Designing a minibinder against a bacterial tetratricopeptide repeat protein

This site on a bacterial tetratricopeptide repeat protein mixes tryptophan and tyrosine rings with histidines and charged side chains. A binder has to cover the rings while finding partners for the polar groups it takes out of water.

Target sequence: MNFEAFTNSLSQAVPSKELSVYLQSLWYDGKGDWNKAHTIIQDMEDETGSWIHAYLHRKEGDKWNANYWYTRASKSMPHYDLEQEWEEIVKALL

Starting 87-residue minibinder: SRYSAENLTPEQRASLEQIRDNLDAQLAAIAEMDDKPSEHVLEELELFRRILEEERYEELDELDIDPDDPKQDGLRGQRRDIEKALQ

Here is the predicted structure of the unmutated complex.
Amino acid sequence: MNFEAFTNSLSQAVPSKELSVYLQSLWYDGKGDWNKAHTIIQDMEDETGSWIHAYLHRKEGDKWNANYWYTRASKSMPHYDLEQEWEEIVKALL
Amino acid sequence: SRYSAENLTPEQRASLEQIRDNLDAQLAAIAEMDDKPSEHVLEELELFRRILEEERYEELDELDIDPDDPKQDGLRGQRRDIEKALQ
Repeated sequence: MNFEAFTNSLSQAVPSKELSVYLQSLWYDGKGDWNKAHTIIQDMEDETGSWIHAYLHRKEGDKWNANYWYTRASKSMPHYDLEQEWEEIVKALL
Repeated sequence: SRYSAENLTPEQRASLEQIRDNLDAQLAAIAEMDDKPSEHVLEELELFRRILEEERYEELDELDIDPDDPKQDGLRGQRRDIEKALQ
């Protein structure tokens, strides 16, 4: 599945079962369901899970919490907007 | 107890030093924020700093962290990181 197909799938009621747990989290966030996106990823301990976790907290405006998870992902908080980061994470995982 | 500072290996000490350095950086970043964490989160972060600095790891069990509050996810993560380093 490429990025355009992923974005087009947001019109559907549920994510494709073939998507990784990471992409399912980003799918729900892209659809506007922050709580579901967070629930899916919140207990992930790896760098990929930490990156999505950081992004979700940045999106909600919790900067200290976001910074904690960016550090765990071996990244720093981006200076570019949230839409660009969402796209970046999705493209990295497809 | 795995929460004792006695007999820590050099690898354990290096991990705990990295955790302490990261926490110091977080607290410095908070000082620059317009939109600071809650007083509760700040109090727990200061307790973490003191536990790490004074090597009083048994006090990790005394932290007041709500496992169901997303605003405290970083506190849960912080405690887990220290506990793993002590293993």

Every structure and binding effect here is computed, not measured. Each round mutates the parent, meaning the best design so far, and all mutations are in the binder.

Round 1 makes L75I in helix 4, where the leucine lies against target W64. Predicted binding holds about steady, and the parent stays. Isoleucine reaches the same ring, which probably makes it a fair substitute, although binder K71 loses a backbone hydrogen bond to target N65.

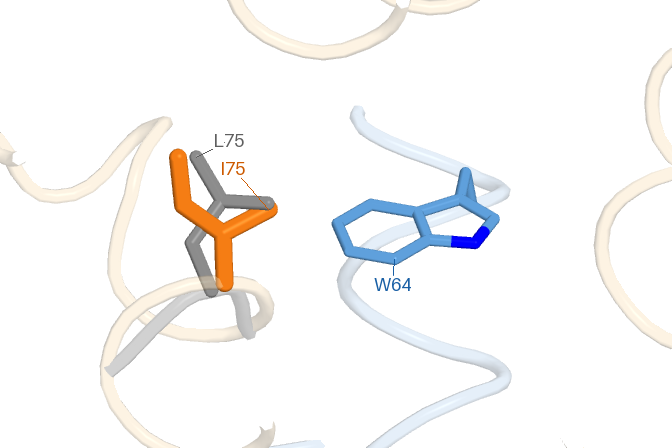
L75I beside target W64, with the old side chain gray, the new one orange and the target blue. In every panel, a dashed line is a polar contact in that particular model; some don't hold up in repeat predictions, and the text doesn't count them.

Round 2 pairs A29G with Q78V. A29 has no stable contact, while Q78 makes a backbone hydrogen bond to target Y68. Modelled affinity goes down. Valine keeps that bond and adds packing on Y68, so the contacts don't explain the loss; glycine may destabilize helix 1.

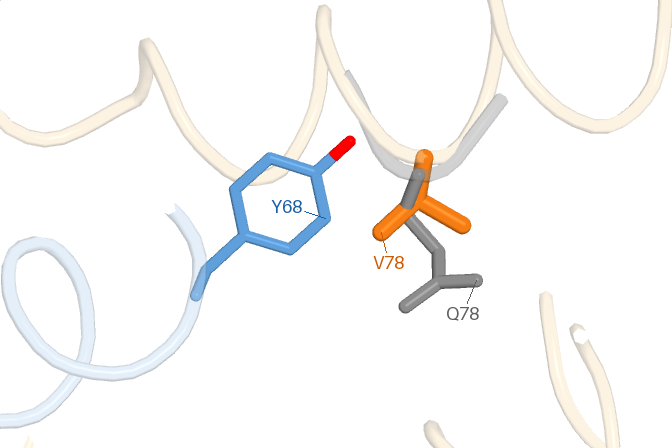
Q78V beside target Y68.

Round 3 tries A29V at the same free position, with L45F at a leucine touching target W64. This is likely a much poorer binder than the parent. V29 grazes target N67 and F45 still meets W64, but binder L75 leaves that ring, and binder K71 and G74 lose their bonds to target N65. Despite new salt bridges, the added bulk may unseat the binder.

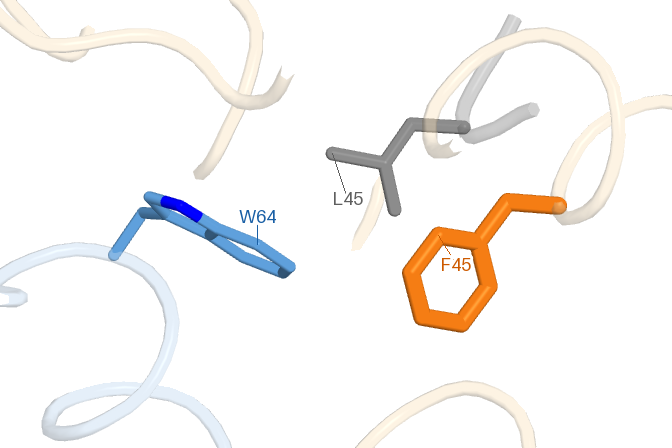
L45F beside target W64.

Round 4 combines A29T with D73I. The aspartate hydrogen-bonds to target H38, H53 and H57 and touches W69. The model expects binding to fall sharply. It cannot place the binder reliably, plausibly because isoleucine offers the histidines no partner, though the two mutations aren't separated.

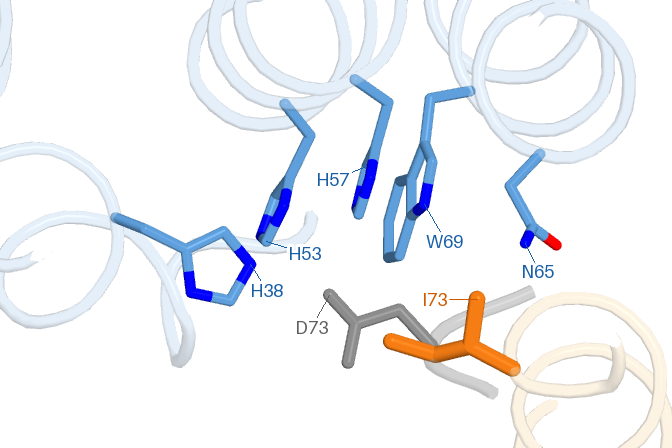
D73I with target H38, H53 and H57.

Round 5 brings K71L and K84Y. K71 bonds through its backbone to target N65, and K84 forms a salt bridge with target E45, close to the like-charged R72. Introducing them is predicted to lower binding. Leucine keeps the backbone bond, whereas tyrosine finds no lasting partner, so the missing salt bridge is a possible cause.

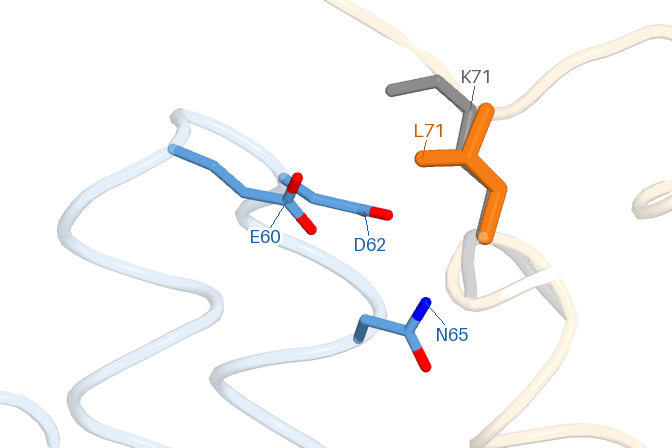
K71L with target E60, D62 and N65.

Round 6 makes P70R at a loop proline that rests on target W34 and H38. Predicted binding improves, and this becomes the parent. Arginine leaves H38, retains W34 and a backbone bond to N65, and adds a salt bridge to target E60, the likely source of the gain. Binder N22 also reaches target T71.

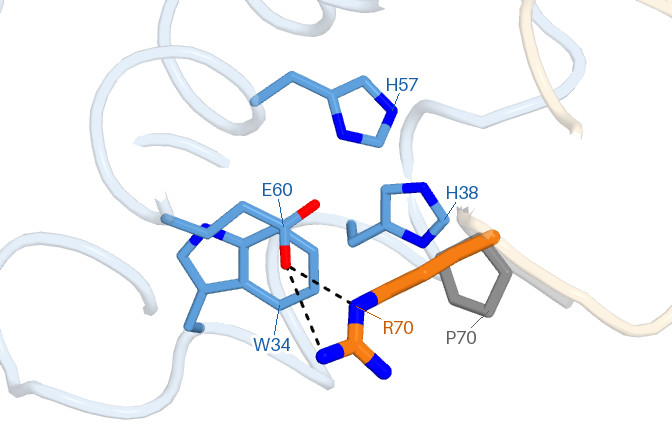
P70R with target W34, H38, H57 and E60.

Round 7 joins M33I to G74Y. M33 covers target K63 and W64, and the G74 backbone bonds to target N65. Computed affinity goes down steeply. Isoleucine loses K63, and while tyrosine reaches W64 and Y68, binder L75 and Q78 come off those rings. A large side chain here may displace its neighbours.

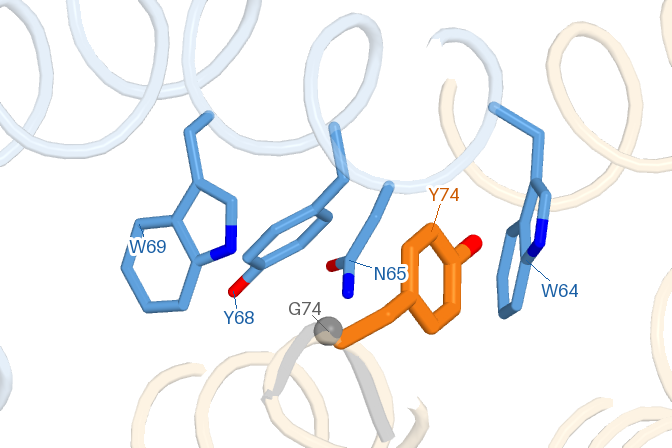
G74Y with target W64, N65, Y68 and W69.

Round 8 makes L45S and R70K, changing a contact with target W64 and the bridge to target E60. The result is likely a poorer binder than the parent. Lysine finds target N35 and H38 but misses E60. Serine still touches W64, though the surrounding packing rearranges. Either change could be responsible.

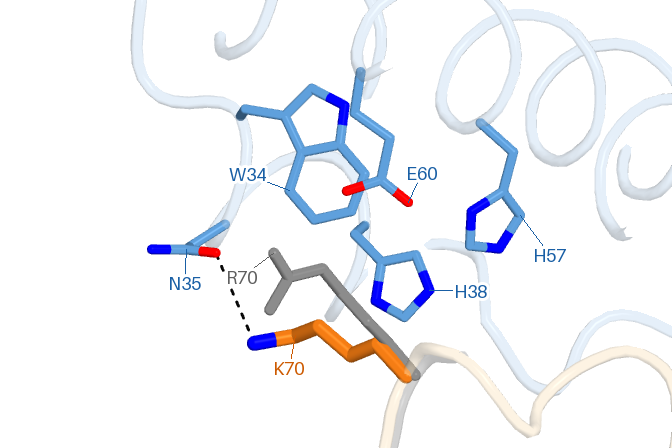
R70K with target W34, N35, H38 and E60.

Round 9 tests G77Y, at a glycine whose backbone bonds to target Y68. The model expects binding to fall a long way. Tyrosine hydrogen-bonds to target Q42 and D43 and lies against Y68 and W69, but binder D73 loses its packing on target H53 and W69. The rigid ring seems to win contacts at the aspartate's expense.

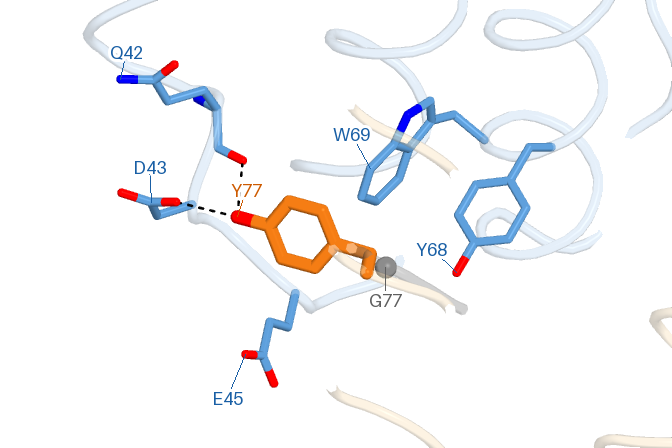
G77Y with target Q42, D43, Y68 and W69.

Round 10 makes R76S, at an arginine paired with target D43. Introducing it is predicted to leave binding about intact, and the parent stays. Serine has no stable contact, suggesting that this bridge contributes little, as is common for ion pairs open to water.

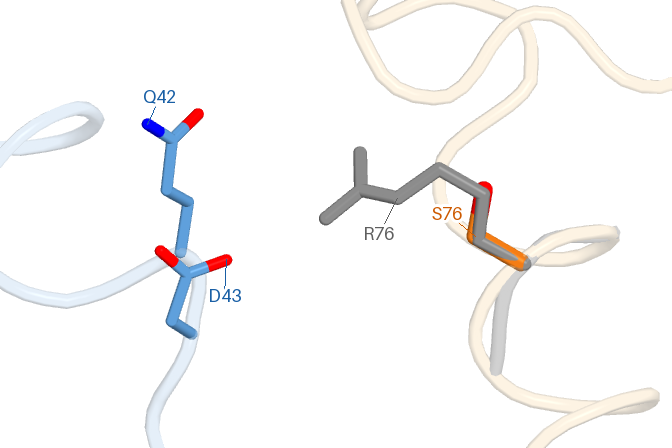
R76S with target Q42 and D43.

Round 11 combines V41K, at a valine touching target W64, with R70E, at the partner of target E60. Predicted binding deteriorates severely, and no trustworthy complex emerges. Putting a charge into hydrophobic packing and setting one acid against another could both contribute.

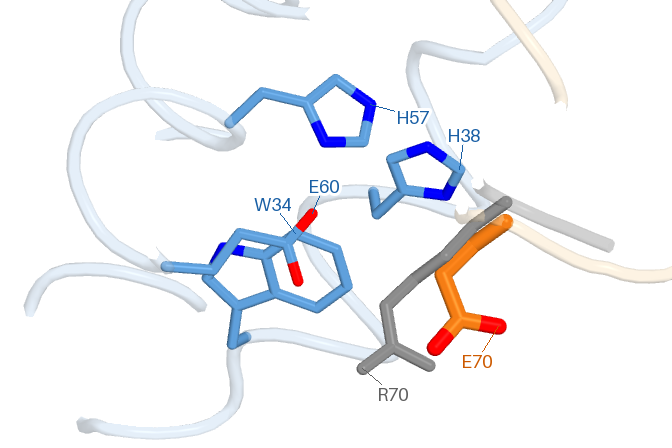
R70E with target W34, H38, H57 and E60.

Round 12 tries D73H and K84M, replacing the partners of the target's histidines and of its E45. Modelled affinity goes down sharply. H73 touches target Q42 and H53 but hydrogen-bonds only to H38, and methionine makes no lasting contact. Both polar losses may matter.

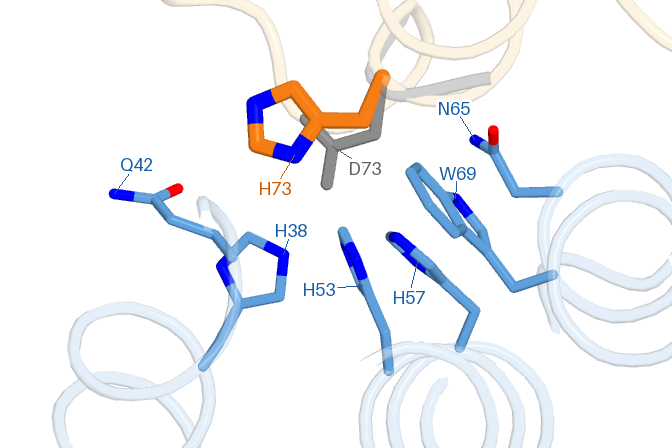
D73H with target H38, Q42, H53 and H57.

Round 13 makes Q26Y in helix 1, where glutamine leans on target Y68. This is likely a far poorer binder. Tyrosine touches target N67 and Y68 and bonds to the W64 backbone, but binder I30, L45 and L75 all lose W64. It apparently wedges the hydrophobic cluster away from the tryptophan.

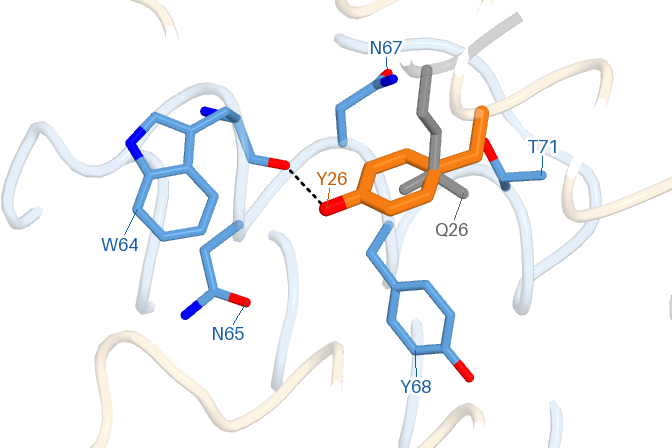
Q26Y with target W64, N67 and Y68.

Round 14 pairs G74P with Q78I. The old residues make backbone bonds to target N65 and Y68 respectively, and Q78 also lies against Y68. The model expects binding to rise, and both mutations join R70 in the parent. Those bonds disappear, but proline nestles against target W64, N65 and Y68, isoleucine covers Y68, and binder R80 gains a bridge to target D43. Compact nonpolar packing probably outweighs the lost bonds, though neither mutation is tested alone.

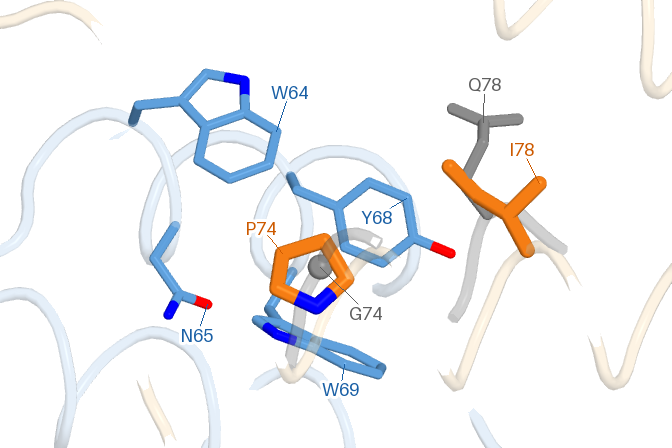
G74P and Q78I with target W64, N65, Y68 and W69.

Round 15 makes K84R at the lysine paired with target E45. The swap is predicted to leave binding much as it was, and is not kept. Arginine preserves the bridge while sitting near target R72, so either cation seems to serve.

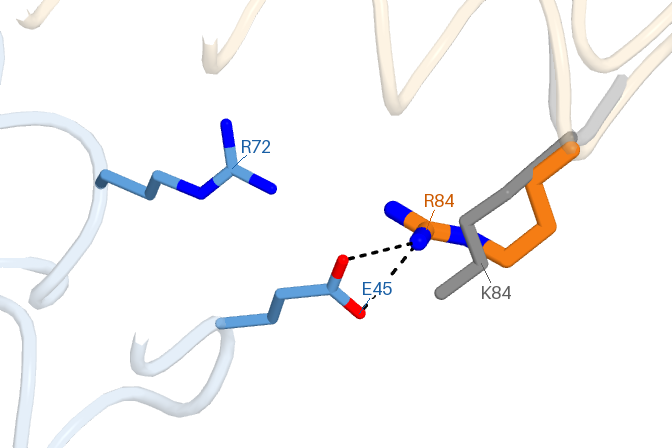
K84R with target E45 and R72.

Round 16 combines the reversion R70P with G77Q. R70 contacts target W34, H57 and E60, while G77 only brushes target Y68, W69 and R72. Predicted binding improves, giving a new parent. Proline gives up the E60 bridge and rests on W34 and H38 again. Glutamine fits against Y68, W69 and R72 and hydrogen-bonds to target E45. Its flexibility may suit a space that tyrosine did not, but the gain belongs to the pair.

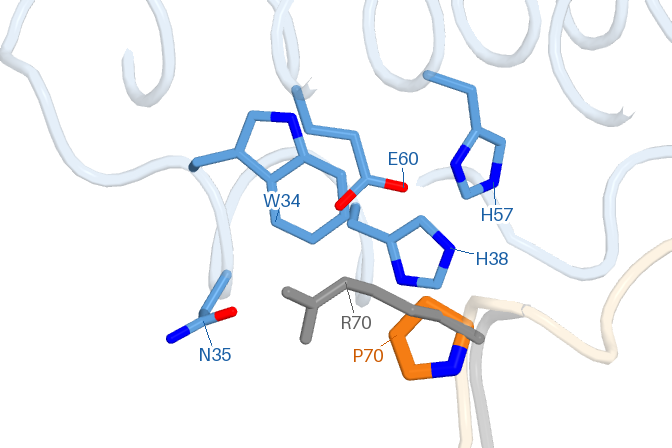
R70P with target W34, H38, H57 and E60.

Round 17 tests D81W, at an aspartate that pairs with target R72 but lies near the like-charged E45. Computed affinity goes down heavily. Tryptophan touches R72 with no charge to offer it, and binder Q77 loses its E45 bond and its packing on target Y68 and R72. Lost charge and crowding probably combine.

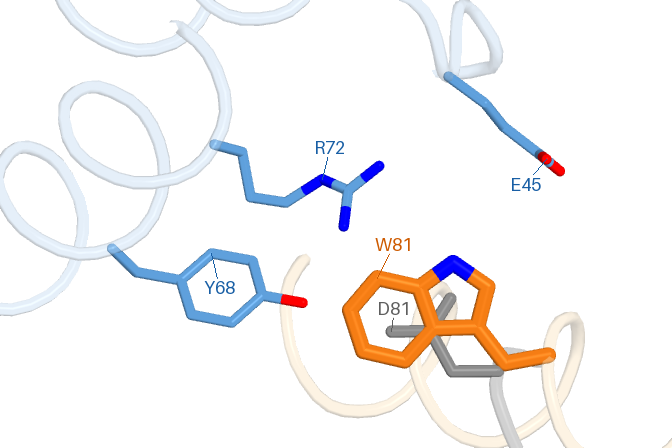
D81W with target E45, Y68 and R72.

Round 18 makes D73M and D81Y, at the aspartates facing the target's histidines and its R72. This is likely a much poorer binder than the parent. Methionine merely touches target H53, tyrosine trades the R72 salt bridge for a hydrogen bond and packing, and binder Q77 again loses its bond to target E45. Neither seems able to stand in for a carboxylate.

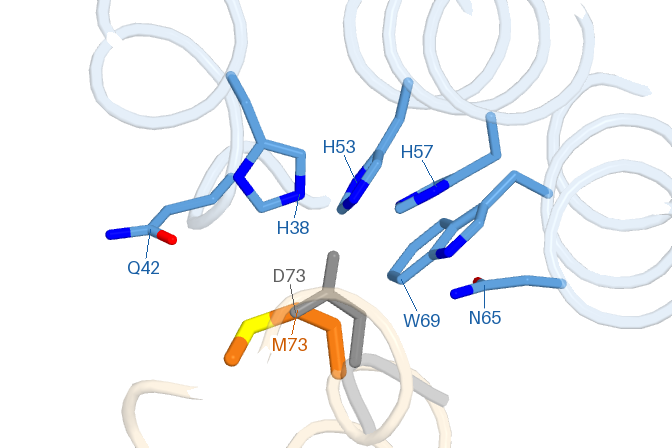
D73M with target H38, H53, H57 and W69.

The best design is the one from round 16. It differs from the start by G74P, G77Q and Q78I, has a confidently modelled interface, and is predicted to bind far better.

Final sequence: SRYSAENLTPEQRASLEQIRDNLDAQLAAIAEMDDKPSEHVLEELELFRRILEEERYEELDELDIDPDDPKQDPLRQIRRDIEKALQ

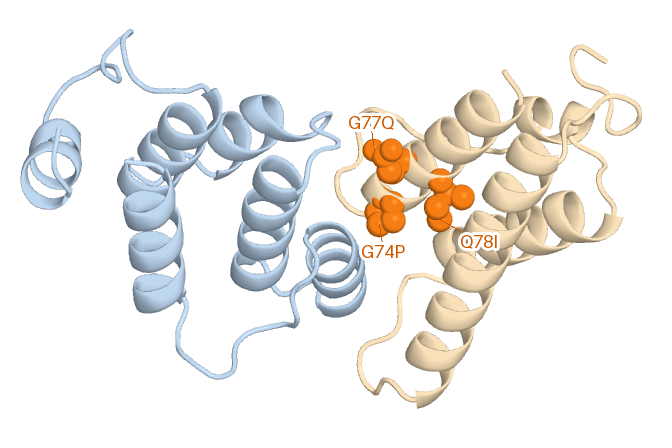
The final complex, with the target pale blue, the binder pale orange and the side chains changed from the start as orange spheres.

The predictions favor a binder that surrounds target W64 with modest nonpolar side chains, here I30, M33, P37, V41, L45 and P74, and covers target Y68 with Q26, P74, Q77 and I78. They favor aspartate at binder position 73 to meet target H38, H53 and H57; every design replacing it fares far worse, although each carries a second mutation. Further along helix 4, they prefer an acid at 81 for target R72, with a flexible polar residue at 77 and a cation at 84 for target E45. Position 70 can hold proline or arginine against target W34, and the charge at 76 appears dispensable.

The predictions argue against new aromatic rings at binder positions 26, 77 and 81, and probably at 45 and 74, where they tend to disturb existing contacts. Less certainly, they discourage polar replacements in the cluster around target W64 and an acid facing target E60.